# Editing a nanobody against a DUF3006 domain-containing protein

The starting design was a nanobody (VHH) modelled against a DUF3006 domain-containing protein from Bacillota. All structures and outcomes described here came from computation, and none was checked by experiment.

Target sequence: MTYIVDRIEGRLAVCEKEDGSFVDIPLDELPFGVKAGDVLSVKDNVINLDKVATKERKEKMNEIMKDMWE

Starting nanobody: QVQLQESGGGLVQAGGSLRLSCAASGSRGIMDVMGWYRQAPGKEREQVAGIASIGDTIYADSVKGRFTISRDNDTVYLQMNSLKPEDTAVYYCAAVLFRGGGKFGIISYWGQGTQVTVSS

Predicted starting complex, target first:
């Protein structure tokens, strides 16, 4: 199960779930240093930073930023 | 539905400054990429600057060192310093939203444009 951190609001990470719905997760329940744009994997009630998926998402975002043409 | 509203355009003397703003509304999540494009009469539209939700930025070579893009969630700003007559154009706000975190494609949104005129 995958969450994407949309933004940090105070002590909460506002996350998008795979179905497009949003959930607020306290930063205390997340790995240290989680920030907007990070991809989280959720398995067996454990939330981890998915560093590979996070890097891939950042690379795609930068690719689109260079080609913001339709 | 998402709407983009630009503001801050106008007439300014060469060497002067303007700050453009663009607010996105109607989206549950923040825009994944926001940016500014411009089009002068008789020219093709060109990218001026872009900023990702993760903070990374890009600039056209013609504006590096003079323009600064920044954002606060879904409001993007373009600080334009040391303006030249060549910067005269309609400036368009643009935003991109990844569907399903990007798995299902992307959606682009465009503002109506704001005129910037730099007199010599």
């Amino acid at each position: 199960m995958t969450y994407i951190v949309d933004r940090i609001e105070g002590r909460l990470a506002v996350c998008e779930k795979e179905d497009g719905s949003f959930v607020d997760i306290p930063l205390d329940e997340l790995p240290f240093g989680v920030k907007a744009g990070d991809v989280l994997s959720v398995k067996d009630n454990v939330i981890n930073l998915d560093k590979v998926a996070t890097k891939e998402r950042k690379e795609k975002m930068n690719e689109i930023m260079k080609d913001m043409w339709e | 539905q998402v709407q983009l509203q630009e503001s801050g355009g106008g007439l300014v003397q060469a060497g002067g400054s303007l700050r453009l703003s663009c607010a996105a509304s109607g989206s549950r999540g923040i825009m994944d990429v926001m940016g500014w494009y411009r089009q002068a009469p008789g020219k093709e539209r060109e990218q001026v600057a872009g900023i990702a939700s993760i903070g990374d930025t890009i600039y056209a070579d013609s504006v590096k060192g003079r323009f600064t893009i920044s954002r606060d969630n879904d409001t993007v700003y373009l600080q334009m310093n040391s303006l030249k007559p060549e910067d005269t154009a309609v400036y368009y706000c643009a935003a991109v939203l990844f569907r399903g975190g990007g798995k299902f494609g992307i959606i682009s949104y465009w503002g109506q444009g704001t005129q910037v005129t730099v007199s010599s």

Residues are numbered sequentially along each chain, without an antibody numbering scheme.

The nanobody lay along a helical stretch of the target. Binder V33, A52, I58, V96, F98 and I106 covered a nonpolar strip of target M61, I64, M65 and M68, while framework Y37 and Q47 reached target W69. Binder D32 formed a salt bridge with target R57, and binder D56 hydrogen-bonded to target N62. In CDR1, R28 and I30 met the target's strands around D6, R7 and F22.

## F to Y at position 98, G to Y at position 102

With these CDR3 tyrosines, the design ranked about level with the start, which remained the current lead. Y98 traded target M61 for K60 and hydrogen-bonded through its backbone to target R57, while Y102 only grazed target E18. The pose shifted: binder R99 gained a salt bridge to target E16, but binder Y37 lost its hydrogen bond. Gains and losses may have cancelled.

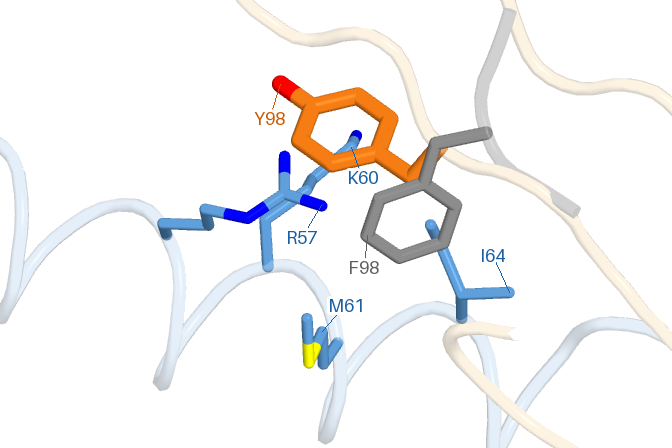
F to Y at position 98, with the old side chain gray, the new one orange, and target R57, K60, M61 and I64 blue. Only one of the repeated predictions is pictured each time, with dashes for its possible hydrogen bonds; only those that persist from model to model count as bonds in the text.

## G to Y at position 29, F to K at position 98

Predicted affinity fell with tyrosine in CDR1 and lysine in CDR3. The nanobody could not be placed reliably, leaving no new contacts to interpret. F98 had rested on target R57, M61 and I64, where a positive charge plausibly fits poorly, though Y29 may also have contributed.

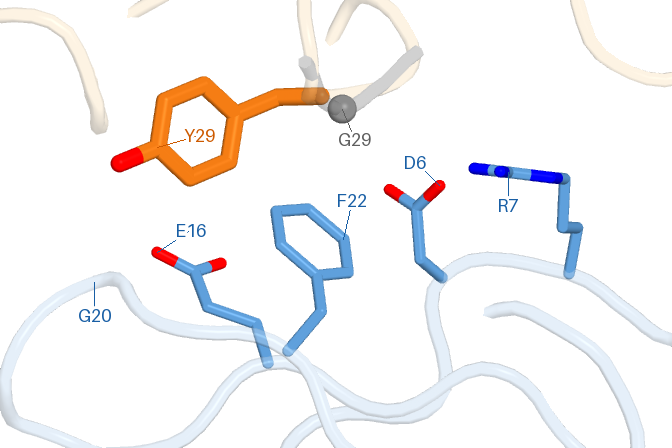
G to Y at position 29, with target D6, R7, E16 and F22.

## G to F at position 29, I to L at position 58

This CDR1 and CDR2 pair left the ranking essentially unchanged and was not kept. F29 lay against target D6, E16 and F22, where glycine had made little contact. L58 kept target M65 and added K66. Touching more of the target brought no clear benefit.

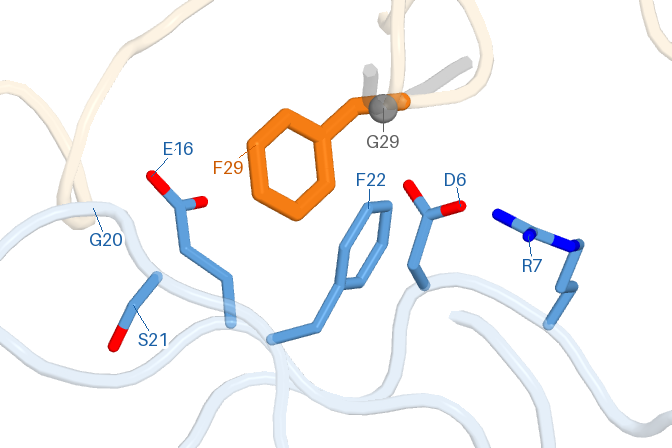
G to F at position 29, with target D6, R7, E16 and F22.

## I to H at position 30, F to E at position 98

The design carrying histidine and glutamate ranked lower than the current lead, and its placement was uncertain. I30 had leaned on target D6 and R7, and F98 on the helix. Burying a carboxylate beside target M61 and I64 would probably be costly, but the edits were not tested separately.

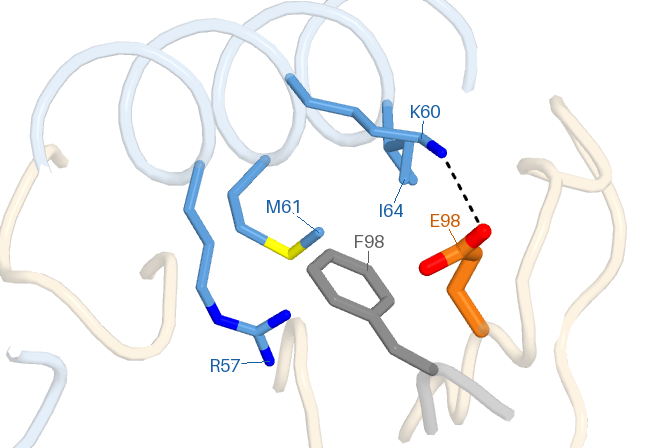
F to E at position 98, with target R57, K60, M61 and I64.

## T to L at position 57, F to M at position 98

Predicted affinity rose with leucine in CDR2 and methionine in CDR3, making this the current lead. Binder L57, like threonine, only brushed target M65. M98 kept target M61 and I64 and exchanged R57 for K60. A flexible nonpolar chain may follow this helix better than a rigid ring, although a contribution from L57 could not be excluded.

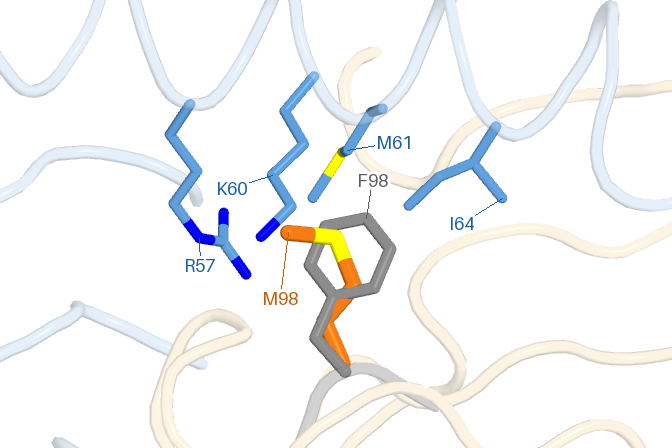
F to M at position 98, with target R57, K60, M61 and I64.

## A to N at position 52, L to M at position 57, G to R at position 100

Together these edits ranked higher, and all were carried forward. In CDR2, N52 stayed on target M61 and added a hydrogen bond to target N62, while M57 remained peripheral. In CDR3, G100 had scarcely reached the target. R100 stretched across target I4, E16, K17 and E18, hydrogen-bonding to T2 and the backbones of T2 and E16. Binder G101 also gained a backbone hydrogen bond with target E18. Arginine's length and hydrogen-bond donors probably suited this acidic patch.

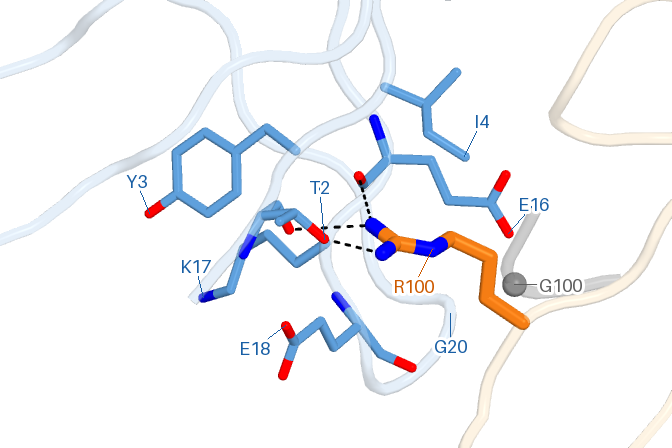
G to R at position 100, with target T2, I4, E16, K17 and E18.

## G to Y at position 50, N to H at position 52, R to K at position 100

Predicted affinity fell sharply with this combination. Y50 settled against target M65, and H52 kept asparagine's contacts. K100 preserved the positive charge but lost arginine's hydrogen bonds and most of its packing, suggesting that charge alone was insufficient. Binder I54 and D56 also lost contacts, so added bulk in CDR2 may have mattered too.

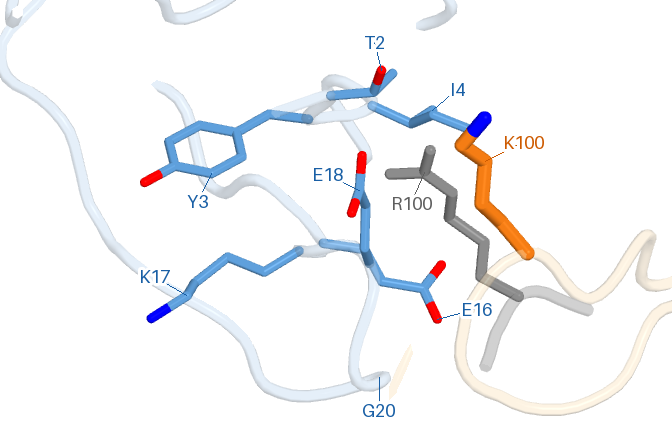
R to K at position 100, with target T2, I4, E16, K17 and E18.

## R to D at position 28, A to V at position 94

Aspartate in CDR1 and valine in CDR3 made no appreciable difference to the ranking, and the current lead stayed. Despite its reversed charge, D28 kept the contact with target F22 and the hydrogen bond from its own backbone to target R7. Neither interaction needs a positive side chain. V94 newly reached target M68, without evident benefit.

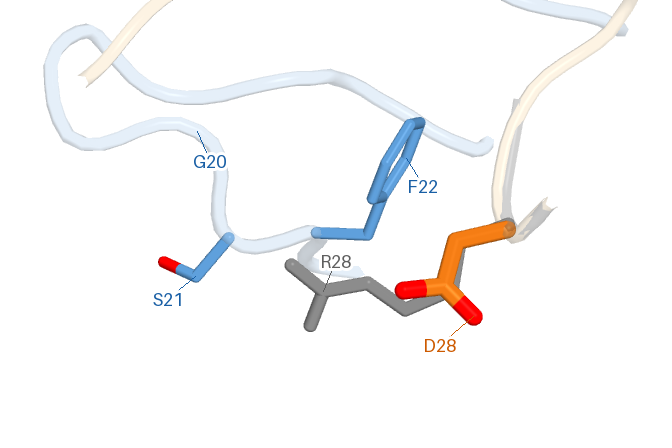
R to D at position 28, with target G20, S21 and F22.

## V to Y at position 33, R to N at position 100

With tyrosine and asparagine in place, the design ranked lower. In CDR1, Y33 kept target M65 but exchanged M61 for M68, and binder D32 and I54 also lost hold of M61. N100 retained much of arginine's footprint, though not the hydrogen bond to the side chain of target T2. Poorer coverage of target M61 was one plausible cause.

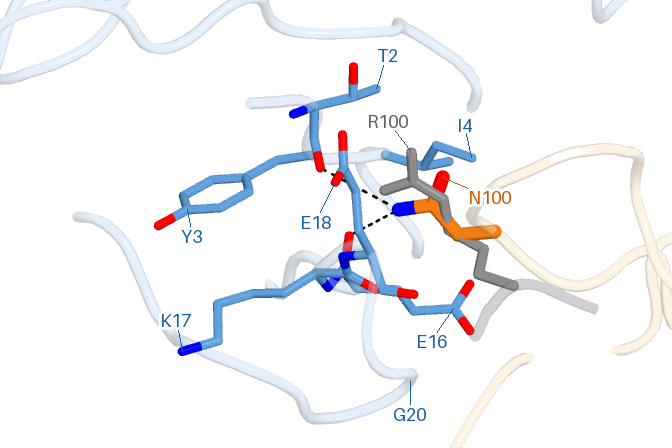
R to N at position 100, with target T2, I4, E16, K17 and E18.

## I to R at position 30, V to I at position 33

These CDR1 edits raised predicted affinity and entered the current lead. V33 had contacted target M61 and M65, and the slightly longer I33 reached I64 and M68 as well. R30 kept its backbone hydrogen bond to target D6 but put a positive charge near target R7. Fuller nonpolar packing seemed the likelier source of the gain, though neither edit was isolated.

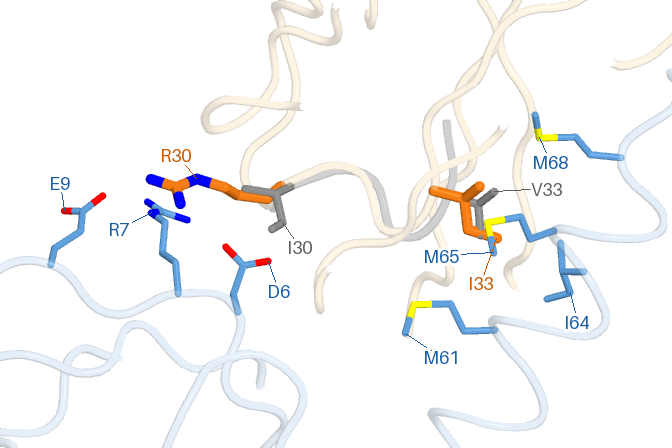
V to I at position 33 and I to R at position 30, with target D6, R7, M61, I64, M65 and M68.

## R to F at position 28, M to K at position 98

The design with phenylalanine and lysine ranked far lower, and no dependable arrangement of the complex emerged. R28 had touched target F22, and M98 had covered target K60, M61 and I64. The result echoed the earlier K98 and E98 designs, suggesting that position 98 tolerated charge poorly, although each carried another edit.

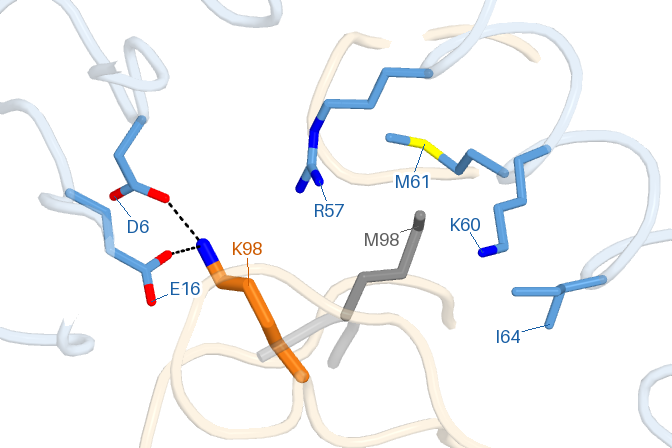
M to K at position 98, with target R57, K60, M61 and I64.

## G to I at position 29, I to V at position 33, G to N at position 50

A large fall in predicted affinity followed these edits. I29 gained contact with target E16 and F22, and N50 hydrogen-bonded to the backbone of target M65. However, V33 reached only target M65 and W69, giving up M61, I64 and M68, and binder D56 lost its hydrogen bond to target N62. Valine had served in earlier leads, so replacing the glycines may also have disturbed the fit.

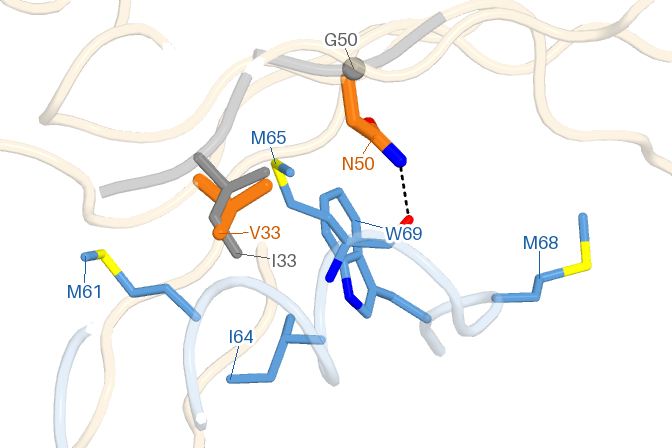
I to V at position 33 and G to N at position 50, with target M61, I64, M65, M68 and W69.

## I to D at position 54, I to Y at position 58

Replacing both CDR2 isoleucines lowered the ranking. Binder I54 had rested against target K58 and M61, and binder I58 against target M65, but their replacements made only glancing contact. Aspartate was probably too polar for that packing role, and tyrosine may have been the wrong shape.

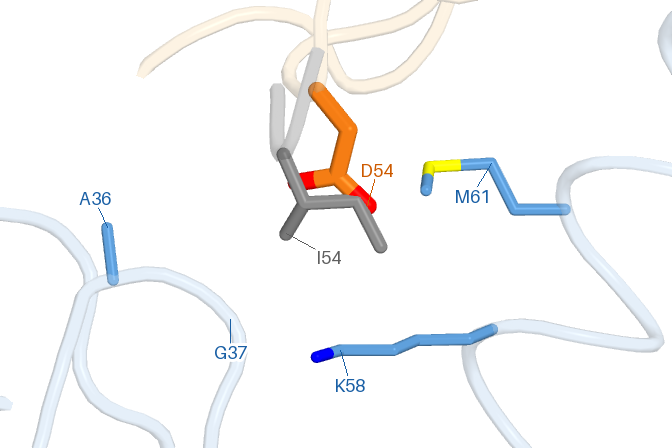
I to D at position 54, with target A36, G37, K58 and M61.

## S to K at position 53, F to G at position 104

With lysine in CDR2 and glycine in CDR3, the design ranked higher and became the current lead. S53 had only skimmed target M61. K53 lay along it and formed a salt bridge with target D6, also hydrogen-bonding to that residue's backbone. Lysine's nonpolar stem and charged tip seemed well matched to this junction of helix and strand. Position 104 made no lasting contact either way, but binder R99 gained a hydrogen bond to the backbone of target G20, so G104 may have helped through loop shape.

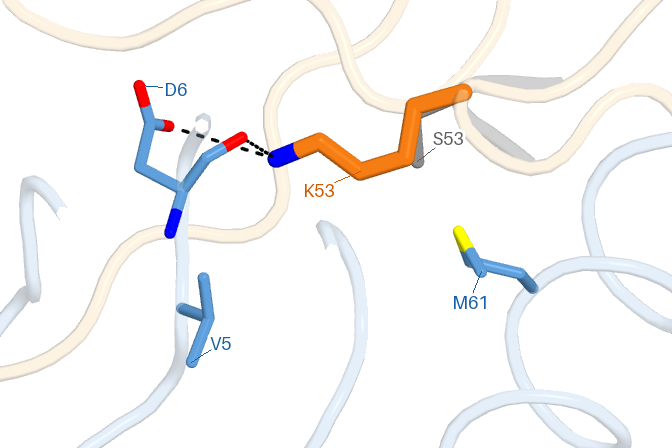
S to K at position 53, with target V5, D6 and M61.

## I to Y at position 33, I to R at position 58, M to V at position 98

Predicted affinity dropped steeply with these edits across the CDRs. Y33 gained target M68 but lost M61 and I64, binder R58 lost target M65, and the short V98 hardly reached the surface methionine had covered. Binder Q47 and K53 also lost hydrogen bonds. Thinner coverage of the nonpolar strip probably contributed.

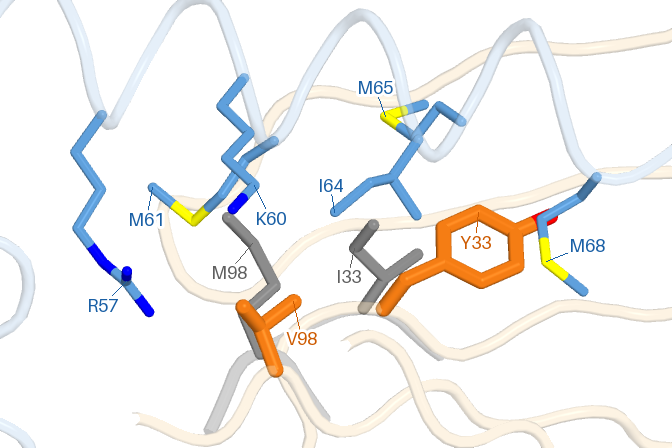
M to V at position 98 and I to Y at position 33, with target R57, K60, M61, I64, M65 and M68.

## K to I at position 53, I to D at position 54, K to R at position 103

This combination ranked below the current lead. I53 touched target A36 and M61 but could not reproduce lysine's polar bonds to target D6. D54 formed a salt bridge with target K58 while leaving M61, and binder D56 lost its own bridge to K58, so the new pairing may have been merely an exchange. In CDR3, position 103 still made no consistent contact.

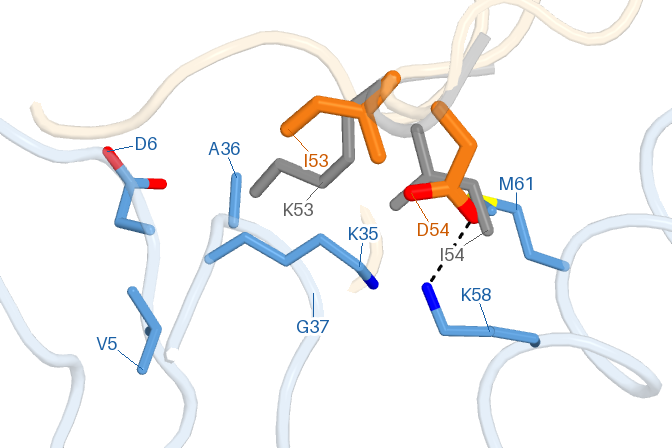
K to I at position 53 and I to D at position 54, with target D6, A36, K58 and M61.

## M to Q at position 98, R to M at position 99

Predicted affinity fell with these neighboring CDR3 edits. Q98, similar to methionine in size but polar, retained only target I64. M99 gave up arginine's salt bridge to target E16, its hydrogen bond to G20 and its contact with F22. The losses at either position could have accounted for the fall.

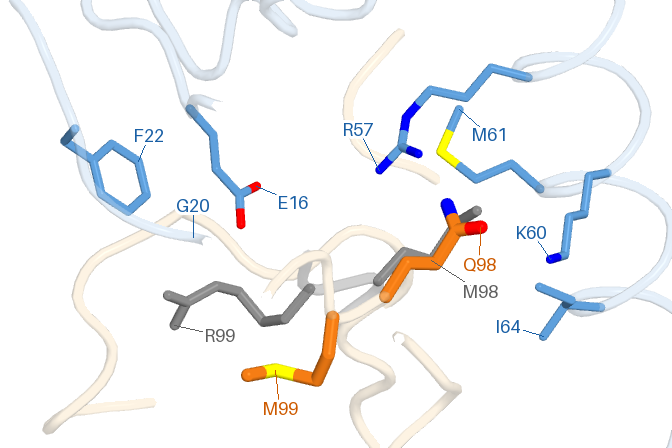
M to Q at position 98 and R to M at position 99, with target E16, G20, F22, R57, K60, M61 and I64.

## The final design

The best design overall was the one that introduced K53 and G104, having inherited R30, I33, N52, M57, M98 and R100. It ranked far higher than the start, and its interface was predicted with confidence.

Final nanobody: QVQLQESGGGLVQAGGSLRLSCAASGSRGRMDIMGWYRQAPGKEREQVAGINKIGDMIYADSVKGRFTISRDNDTVYLQMNSLKPEDTAVYYCAAVLMRRGGKGGIISYWGQGTQVTVSS

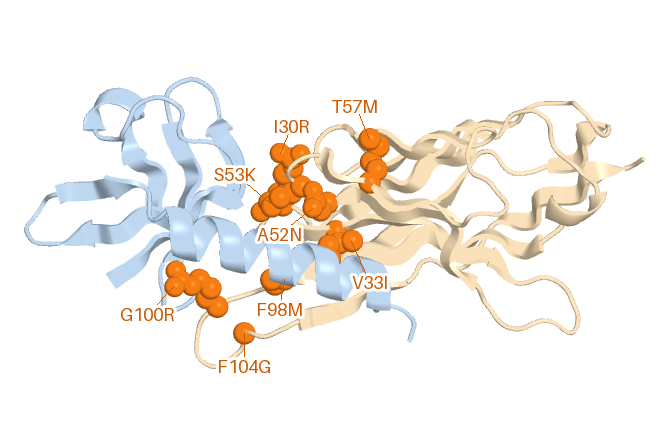
The whole final complex, with the target pale blue, the binder pale orange, and side chains that differ from the start as orange spheres.

## What this target wants from a binder

Because edits always came in groups, preferences at single positions remain inferences. The predictions favored aliphatic or flexible nonpolar side chains over target M61, I64 and M65: isoleucine at binder positions 33, 54 and 58, and methionine at 98. Framework Y37 extended this coverage to target M68 and W69.

Around that core, they favored polar groups with specific partners. Binder K53 paired with target D6, binder R99 with target E16, and binder R100 with the backbone at target T2 and E16. Along the helix, binder D32 met target R57, while binder N52 and D56 met target N62.

The predictions disfavored designs with a charged, polar or short side chain at binder position 98, tyrosine at 33, aspartate at 54, or tyrosine or arginine at 58. Designs that replaced binder G50, K53, R99 or R100 also ranked lower. Extra contact at positions 29 and 94 brought no clear gain, and the favored designs kept the helix closely covered while adding polar anchors on the neighboring strands.